Substitutions in an antibody Fv designed against MazF

The target was MazF, annotated as a transcriptional modulator of MazE/toxin.

Target sequence: MIFQEPGEVWFIELENSRGHEQSGTRPAVVLAKSYGMHTVVPFTTSENAANFPHTHMVEPDSQNGLLSLSFAMCFQVLSLDEDRFLRKAGVLSESDLNCIKELLRDLLDL

Starting Fv, numbered sequentially along each chain: VH: QITLKESGPTLVKPTQTLTLTCTFSGFLLSEVGQAMSWIRQPPGKALEWLASIKYTDAKKYNPSLKSRLTVTKDTSKNQVVLTMTNMDPVDTATYYCARVENMPFDYWGQGTLVTVSS VL: DIQMTQSPSSLSTSVGDRVTITCRASQDVFYLLAWYQQKPGKAPKLLIYDANTLQSGVASRFSGSGSGTDFTFTISSLQPEDVATYFCQQVKLRPWTFGQGTKLEIK

Co-folded model of the target and the binder:
Amino acid sequence: MIFQEPGEVWFIELENSRGHEQSGTRPAVVLAKSYGMHTVVPFTTSENAANFPHTHMVEPDSQNGLLSLSFAMCFQVLSLDEDRFLRKAGVLSESDLNCIKELLRDLLDL
Amino acid sequence: QITLKESGPTLVKPTQTLTLTCTFSGFLLSEVGQAMSWIRQPPGKALEWLASIKYTDAKKYNPSLKSRLTVTKDTSKNQVVLTMTNMDPVDTATYYCARVENMPFDYWGQGTLVTVSS
Amino acid sequence: DIQMTQSPSSLSTSVGDRVTITCRASQDVFYLLAWYQQKPGKAPKLLIYDANTLQSGVASRFSGSGSGTDFTFTISSLQPEDVATYFCQQVKLRPWTFGQGTKLEIK
Repeated sequence: MIFQEPGEVWFIELENSRGHEQSGTRPAVVLAKSYGMHTVVPFTTSENAANFPHTHMVEPDSQNGLLSLSFAMCFQVLSLDEDRFLRKAGVLSESDLNCIKELLRDLLDL
Repeated sequence: QITLKESGPTLVKPTQTLTLTCTFSGFLLSEVGQAMSWIRQPPGKALEWLASIKYTDAKKYNPSLKSRLTVTKDTSKNQVVLTMTNMDPVDTATYYCARVENMPFDYWGQGTLVTVSS
Repeated sequence: DIQMTQSPSSLSTSVGDRVTITCRASQDVFYLLAWYQQKPGKAPKLLIYDANTLQSGVASRFSGSGSGTDFTFTISSLQPEDVATYFCQQVKLRPWTFGQGTKLEIK
């Protein structure tokens, strides 16, 4: 319905599971957009996620729309077609968004 | 004001093809983020999601029924059409169309009962 | 597919009473759970989504809670117009599935 903007948290749908990839509906933060495609980092609530490198813990609040303690899995950054976006949950704080960006910068050796 | 209304035959014979039309007003299916779904409810039983179609024309089907279902849209007529082949008495149900906008099905049609019998 | 199981299947109680209905998912659905009200001969009406978020225009006596696999729907003080069947729906994984329903009646 509304254009996905960087920093927004959306529920997305992942149809296939391959190796370590997630499947089903989950929240994700938008990092960048380009004609019909969006780069996102998905969240999980699995506490095991804290044991992987390049994860960032985000506490739920009324602005970000997460309902439980969540982990941004930066190592699972991906591009998704607009068709995969279901609904907006909220917007991350600048602090959380900057932390995620720094982890991606480290992951990509930039 | 948003309204949805199902139309089509109320009685079909086994093996026939059912075609149902959902006519809606109060929104445009061509708007970004819009989607329409078909759901059925057999008498006294749980609702069953059948199919969805998005503003992008992307379609999804319940895997147990996907070989029998086709969903299409005509945005100029504000219509979504469901086709279900090879009807059987177990397919007797009330069929609903419903809209999704920012949450699960927020607007529903009144439903149409389709009876499948010889 | 994710199976949704409600308890109880039917319930009869008095106006003003607190009503509690539970919904259990066969696997983790996070908080992606909705509750609907369906009166006889009518289409379902969305009451709650994301387990505990009240849909606009829905009376505040309705509430929901839970996450993962166990969810609870509550009517804080039953009103005569609340006679209906209530059911849950998960939207975590397609095909989206519904509970079998709980029929609520007034004594």

All structures and binding effects here were computed, and would need confirming by experiment.

Round 1 was heavy-chain K54A: predicted binding deteriorated sharply against the starting design. In CDR-H2, the lysine had donated a hydrogen bond to the backbone of target D83. Alanine has neither the reach nor a donor group, which may explain the loss, although the variant could not be placed reliably on the target. The starting sequence remained the working design.

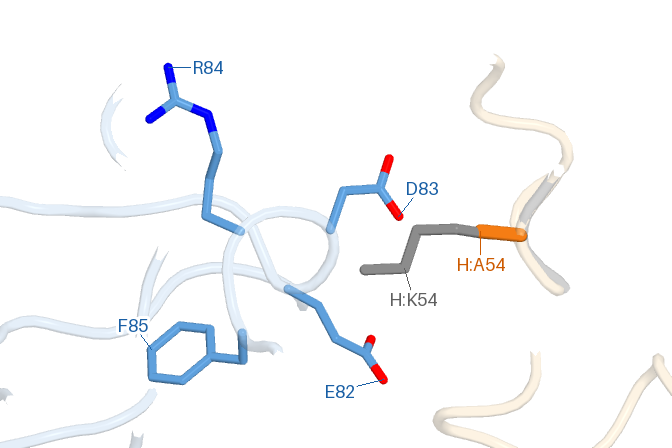
Heavy-chain K54A is laid onto the earlier design's pose, with the old side chain gray, the new one orange, and target E82, D83, R84 and F85 blue. Here and below, any dashes link polar atoms that lie close in one sampled model; the text goes by what most predictions agree on, which may be fewer bonds.

With heavy-chain N102R and light-chain F30H in round 2, the modelled association weakened greatly. The backbone of N102, in CDR-H3, had hydrogen-bonded to target R87, while F30, in CDR-L1, had rested against target P27 and T45. A new arginine near R87 might be repelled, but with no trustworthy structure and both changes made together, neither could be singled out. Both were dropped.

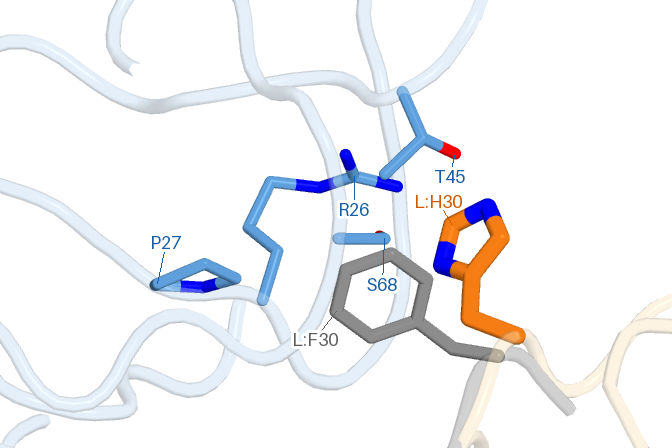
Light-chain F30H is shown with target R26, P27, T45 and S68.

As for heavy-chain G33T in round 3, predicted binding improved. The CDR-H1 glycine had made no consistent contact, whereas threonine lay against target I2. Elsewhere, heavy-chain M103 gained packing against target R87, and heavy-chain Y55 lost its hydrogen bond to target E82. A small branched side chain plausibly filled unused space and steadied the loop. G33T entered the working design.

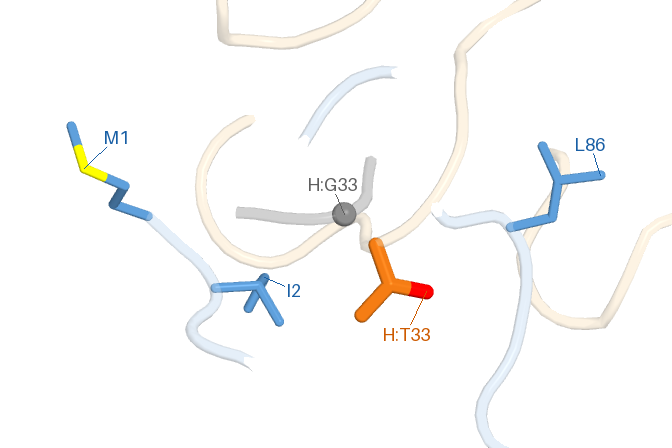
Heavy-chain G33T is shown with target M1, I2 and L86.

Round 4 set light-chain L32R and Y49D against the working design, and the variant was predicted to bind far more weakly. L32, in CDR-L1, had packed against target F11 and T25, and the framework residue Y49 against target R87. Burying charges in place of these packing groups could be costly, but no dependable arrangement emerged to show which mattered. Neither was kept.

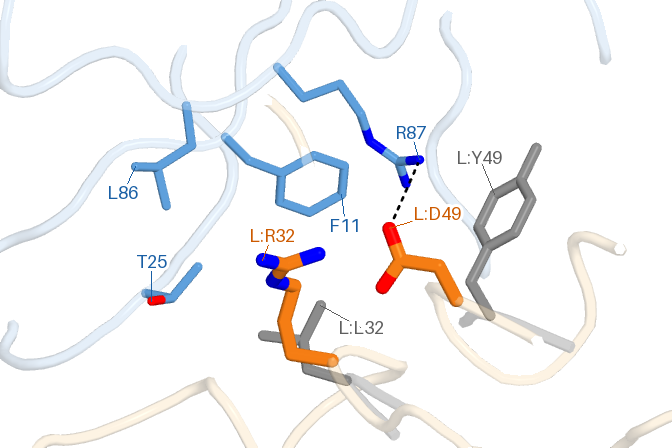
Light-chain L32R and Y49D are shown with target F11, T25, L86 and R87.

Round 5 brought heavy-chain T56N: computed binding fell below that of the working design. The CDR-H2 threonine had both hydrogen-bonded to target D83 and packed against it. Asparagine only grazed D83, and heavy-chain A58 lost its contact there too. Both side chains can donate hydrogen bonds, so the difference probably lay in shape and donor placement. Threonine stayed.

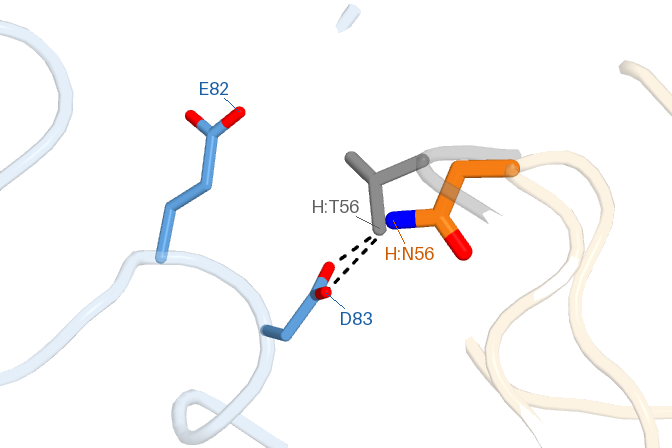
Heavy-chain T56N is shown with target E82 and D83.

With heavy-chain E101L in round 6, the predicted association deteriorated badly, and the glutamate was retained. This CDR-H3 residue had only brushed target L86 and R87, and the variant's placement was uncertain, so the contacts did not explain the result. The glutamate may have supported the shape of its loop, a role that needs little direct contact with a target.

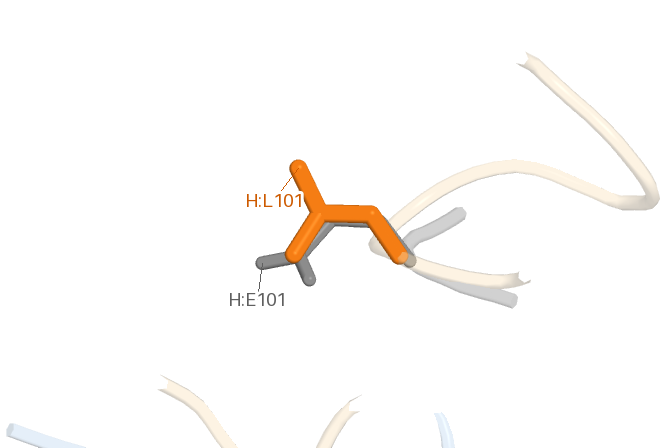
Heavy-chain E101L is shown with no target residue near enough to be drawn.

In the case of heavy-chain A58V and light-chain L32G, in round 7, modelled binding suffered heavily. A58, in CDR-H2, had sat against target D83, and L32 against target F11 and T25. Valine might crowd the first site, while glycine removes the nonpolar side chain from the second. The complex was too uncertain to distinguish these possibilities, and the pair was discarded.

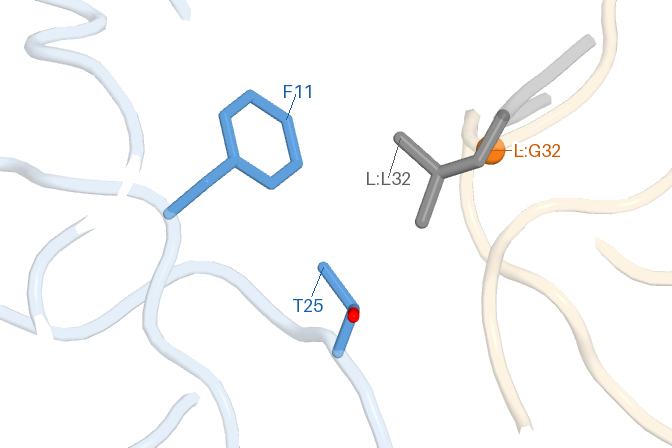
Light-chain L32G is shown with target F11 and T25.

Round 8 compared light-chain F30D with the working design, and the variant was predicted to bind much more tightly. Phenylalanine had simply leaned on target T45, whereas aspartate formed a hydrogen bond with it. Neighbouring light-chain Y31 also exchanged its contact with target F11 for one with S68. A small hydrogen-bond acceptor may suit this hydroxyl-bearing patch better than a bulky ring. F30D was carried forward alongside heavy-chain G33T.

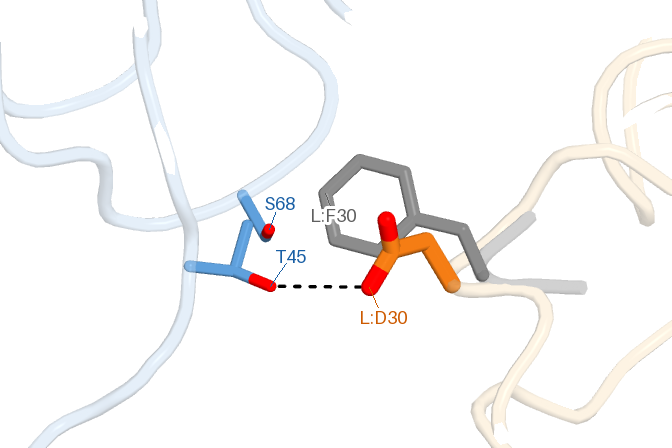
Light-chain F30D is shown with target T45 and S68.

Round 9 was light-chain D50T: predicted binding dropped steeply. The CDR-L2 aspartate had packed against target L67 and formed a salt bridge with target R87, and threonine preserved only the packing. Heavy-chain E31 gained contacts with target M1 and I2, and light-chain Y31 shifted from target S68 back to F11, but these changes apparently could not replace the charge pair. D50 stayed.

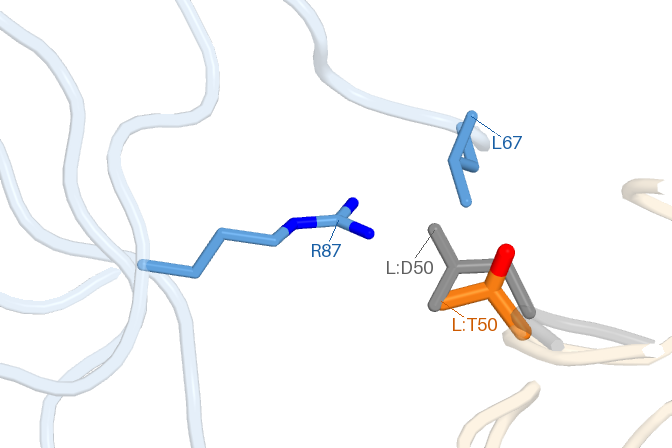
Light-chain D50T is shown with target L67 and R87.

With light-chain Y31V in round 10, the modelled association seemed to hold. The CDR-L1 tyrosine had covered target L67 and S68, while the smaller valine reached only L67. This suggested that neither the aromatic ring nor the S68 contact was essential. With no clear gain, the working design kept its tyrosine.

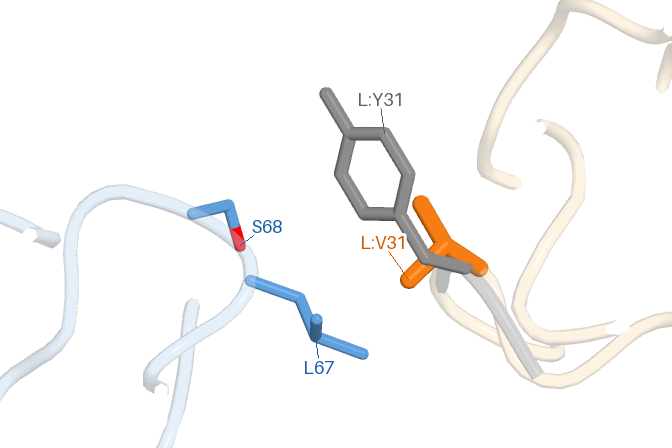
Light-chain Y31V is shown with target L67 and S68.

As for heavy-chain A58G with light-chain L32Y in round 11, predicted binding suffered. Glycine gave up the alanine's contact with target D83, while tyrosine met target F11 and T25 as leucine had. The missing methyl group, a looser CDR-H2 or the bulkier ring could each have contributed, and the pairing left this unresolved. Neither substitution was adopted.

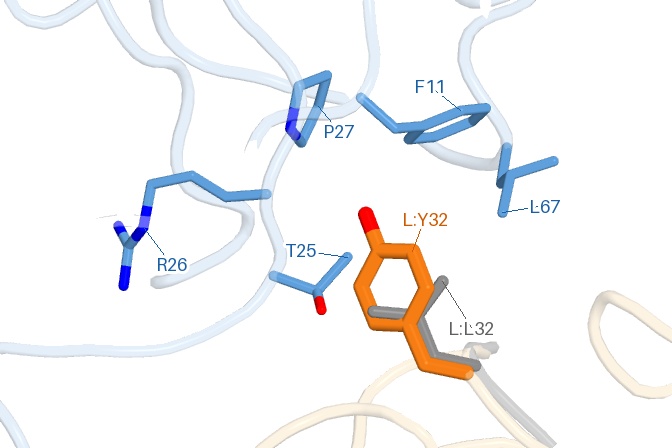
Light-chain L32Y is shown with target F11, T25, R26, P27 and L67.

Round 12 weighed heavy-chain T33D against the working design, and the variant's computed binding was weaker. By this stage the threonine lay against target W10 and L86. Aspartate made only glancing contact with those residues and with target I2 and F85. Such nonpolar surroundings probably offered a carboxylate little in return for shedding its water. Threonine was retained.

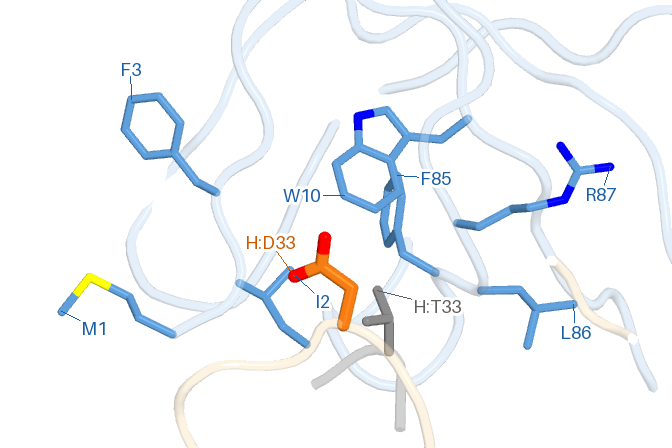
Heavy-chain T33D is shown among target residues including I2, W10, F85 and L86.

Round 13 brought light-chain Y31I: predicted binding deteriorated greatly, and the tyrosine stayed. Isoleucine kept the contact with target L67 and lost that with S68, just as valine had done without penalty. The contacts therefore did not account for the difference. The extra carbon on a side chain branched close to the backbone might have fitted awkwardly, but that remained a guess.

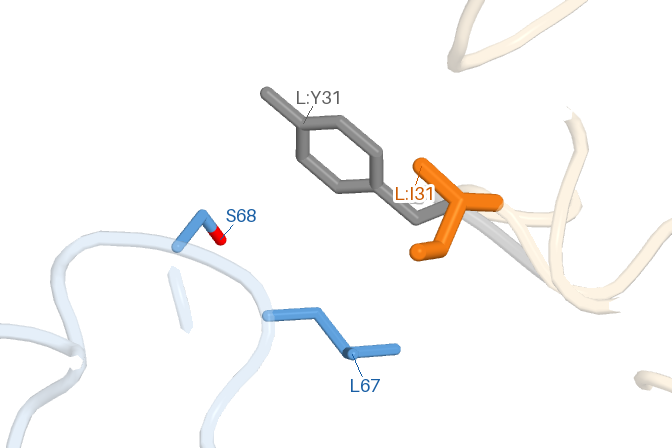
Light-chain Y31I is shown with target L67 and S68.

With heavy-chain K54S in round 14, the computed association weakened severely. Lysine had been hydrogen-bonding to the backbones of target D83 and F85, whereas serine bonded only to D83. Heavy-chain K60 switched its salt bridge from target E15 to E13, and light-chain D30 lost its bond to target T45. Together with K54A, this suggested a need for lysine's reach and charged tip, and K54 was kept.

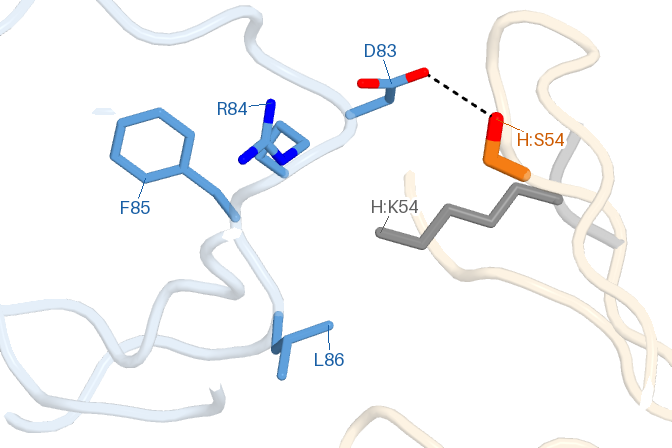
Heavy-chain K54S is shown with target D83, R84, F85 and L86.

In the case of heavy-chain V32T and light-chain L93F, in round 15, predicted binding was essentially unaffected. In CDR-H1, valine's packing against target E82 gave way to faint contacts with Q4, E82, D83 and F85. In CDR-L3, phenylalanine settled against target G24, where leucine had only skimmed N16 and G24. Heavy-chain E31 also gained a hydrogen bond to the backbone of target I2. Gains and losses may have cancelled, and the pair was not carried forward.

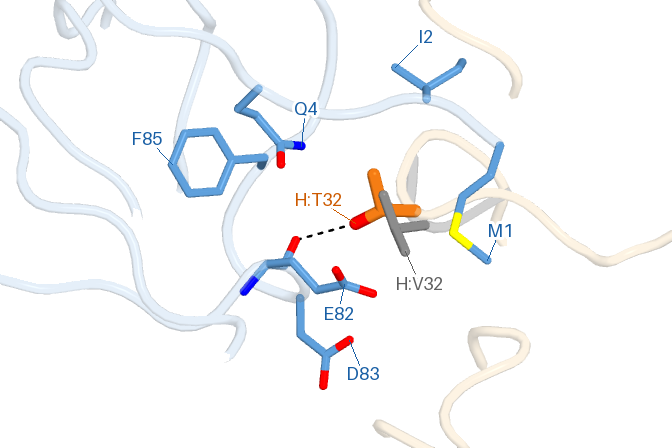
Heavy-chain V32T is shown with target M1, I2, Q4, E82, D83 and F85.

Round 16 set light-chain K92Y against the working design, and the two were predicted to bind about equally. The CDR-L3 lysine had hydrogen-bonded to target T25 but placed its charge near the similarly positive R26. Tyrosine kept the bonds from its own backbone to T25, packed against target G24 and T25, and hydrogen-bonded to target R26 and the S23 backbone. However, the lysine side chain's bond to T25 was lost, as was that between light-chain D30 and target T45, perhaps offsetting the gains. Lysine stayed.

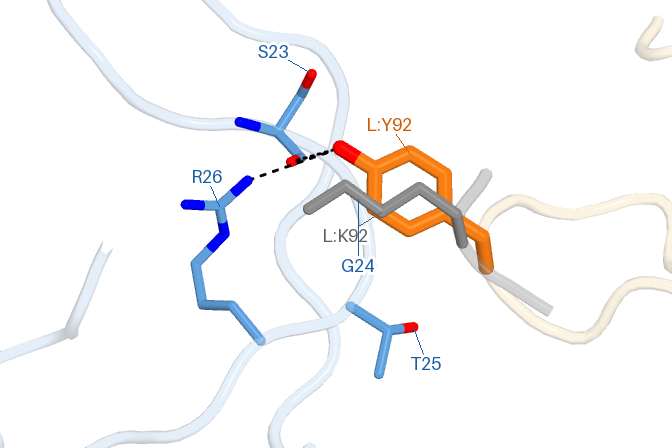
Light-chain K92Y is shown with target S23, G24, T25 and R26.

Round 17 was light-chain D50Y: modelled binding fell far below that of the working design. Tyrosine packed against target F11, L67 and R87, but replaced the R87 salt bridge with a hydrogen bond. Light-chain L32 lost contact with target F11, and light-chain Y31 moved from target S68 to F11. As with D50T, the missing negative charge was the likeliest cause, and aspartate was retained.

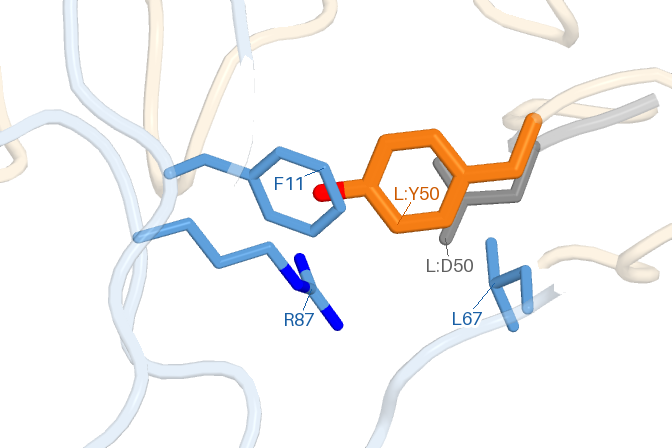
Light-chain D50Y is shown with target F11, L67 and R87.

With heavy-chain S30N and light-chain Y31M in round 18, the predicted association improved. Neither serine nor asparagine at this CDR-H1 position made a lasting target contact, and methionine kept target L67 while giving up S68. Heavy-chain E31 gained packing against target M1 and a hydrogen bond to the I2 backbone, and heavy-chain V32 gained contact with target F85. Asparagine may have adjusted its loop, or flexible methionine may have fitted better, but neither was tested alone. Both were kept.

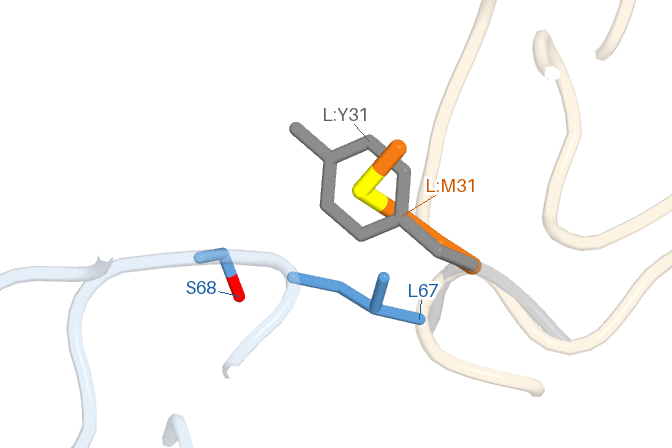
Light-chain Y31M is shown with target L67 and S68.

The best design overall thus carried heavy-chain S30N and G33T with light-chain F30D and Y31M. It was predicted to bind far better than the starting design, and its interface was modelled with confidence.

Final sequence: VH: QITLKESGPTLVKPTQTLTLTCTFSGFLLNEVTQAMSWIRQPPGKALEWLASIKYTDAKKYNPSLKSRLTVTKDTSKNQVVLTMTNMDPVDTATYYCARVENMPFDYWGQGTLVTVSS VL: DIQMTQSPSSLSTSVGDRVTITCRASQDVDMLLAWYQQKPGKAPKLLIYDANTLQSGVASRFSGSGSGTDFTFTISSLQPEDVATYFCQQVKLRPWTFGQGTKLEIK

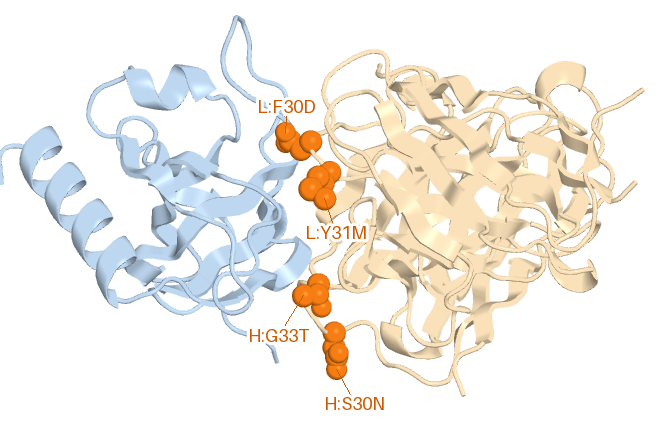
The whole final complex is shown with the target pale blue, the binder pale orange, and side chains that differ from the start as orange spheres.

On the heavy chain, the predictions favored well-placed hydrogen-bond donors facing target E82 to F85: a long, positive K54 reaching the backbone and a compact T56 at D83, with Y55 and A58 making contacts alongside. They preferred threonine to glycine or aspartate at heavy-chain position 33, near target W10. Heavy-chain E101 was favored over leucine despite its scant contact. Heavy-chain E31, V32, N102 and M103 also lined the final interface, though none was varied alone.

On the light chain, the predictions favored aspartate at position 50 to pair with target R87, and aspartate at position 30 to accept a hydrogen bond from target T45. Position 31 packed against target L67 and accommodated tyrosine, valine or, alongside heavy-chain S30N, methionine. Leucine remained the safest choice at position 32, against target F11 and T25, although every alternative came with a second substitution. Light-chain V91 and K92 held target T25 largely through their backbones, which may explain why position 92 tolerated tyrosine, and light-chain R94 paired with target E13.

The changes to avoid, by these predictions, were shortening heavy-chain K54, neutralizing light-chain D50, placing an acid in the nonpolar patch at heavy-chain position 33, and putting isoleucine at light-chain position 31. Extra contacts alone did not ensure better predicted binding, which appeared to depend more on matching each side chain's charge, reach and shape to the patch it faced.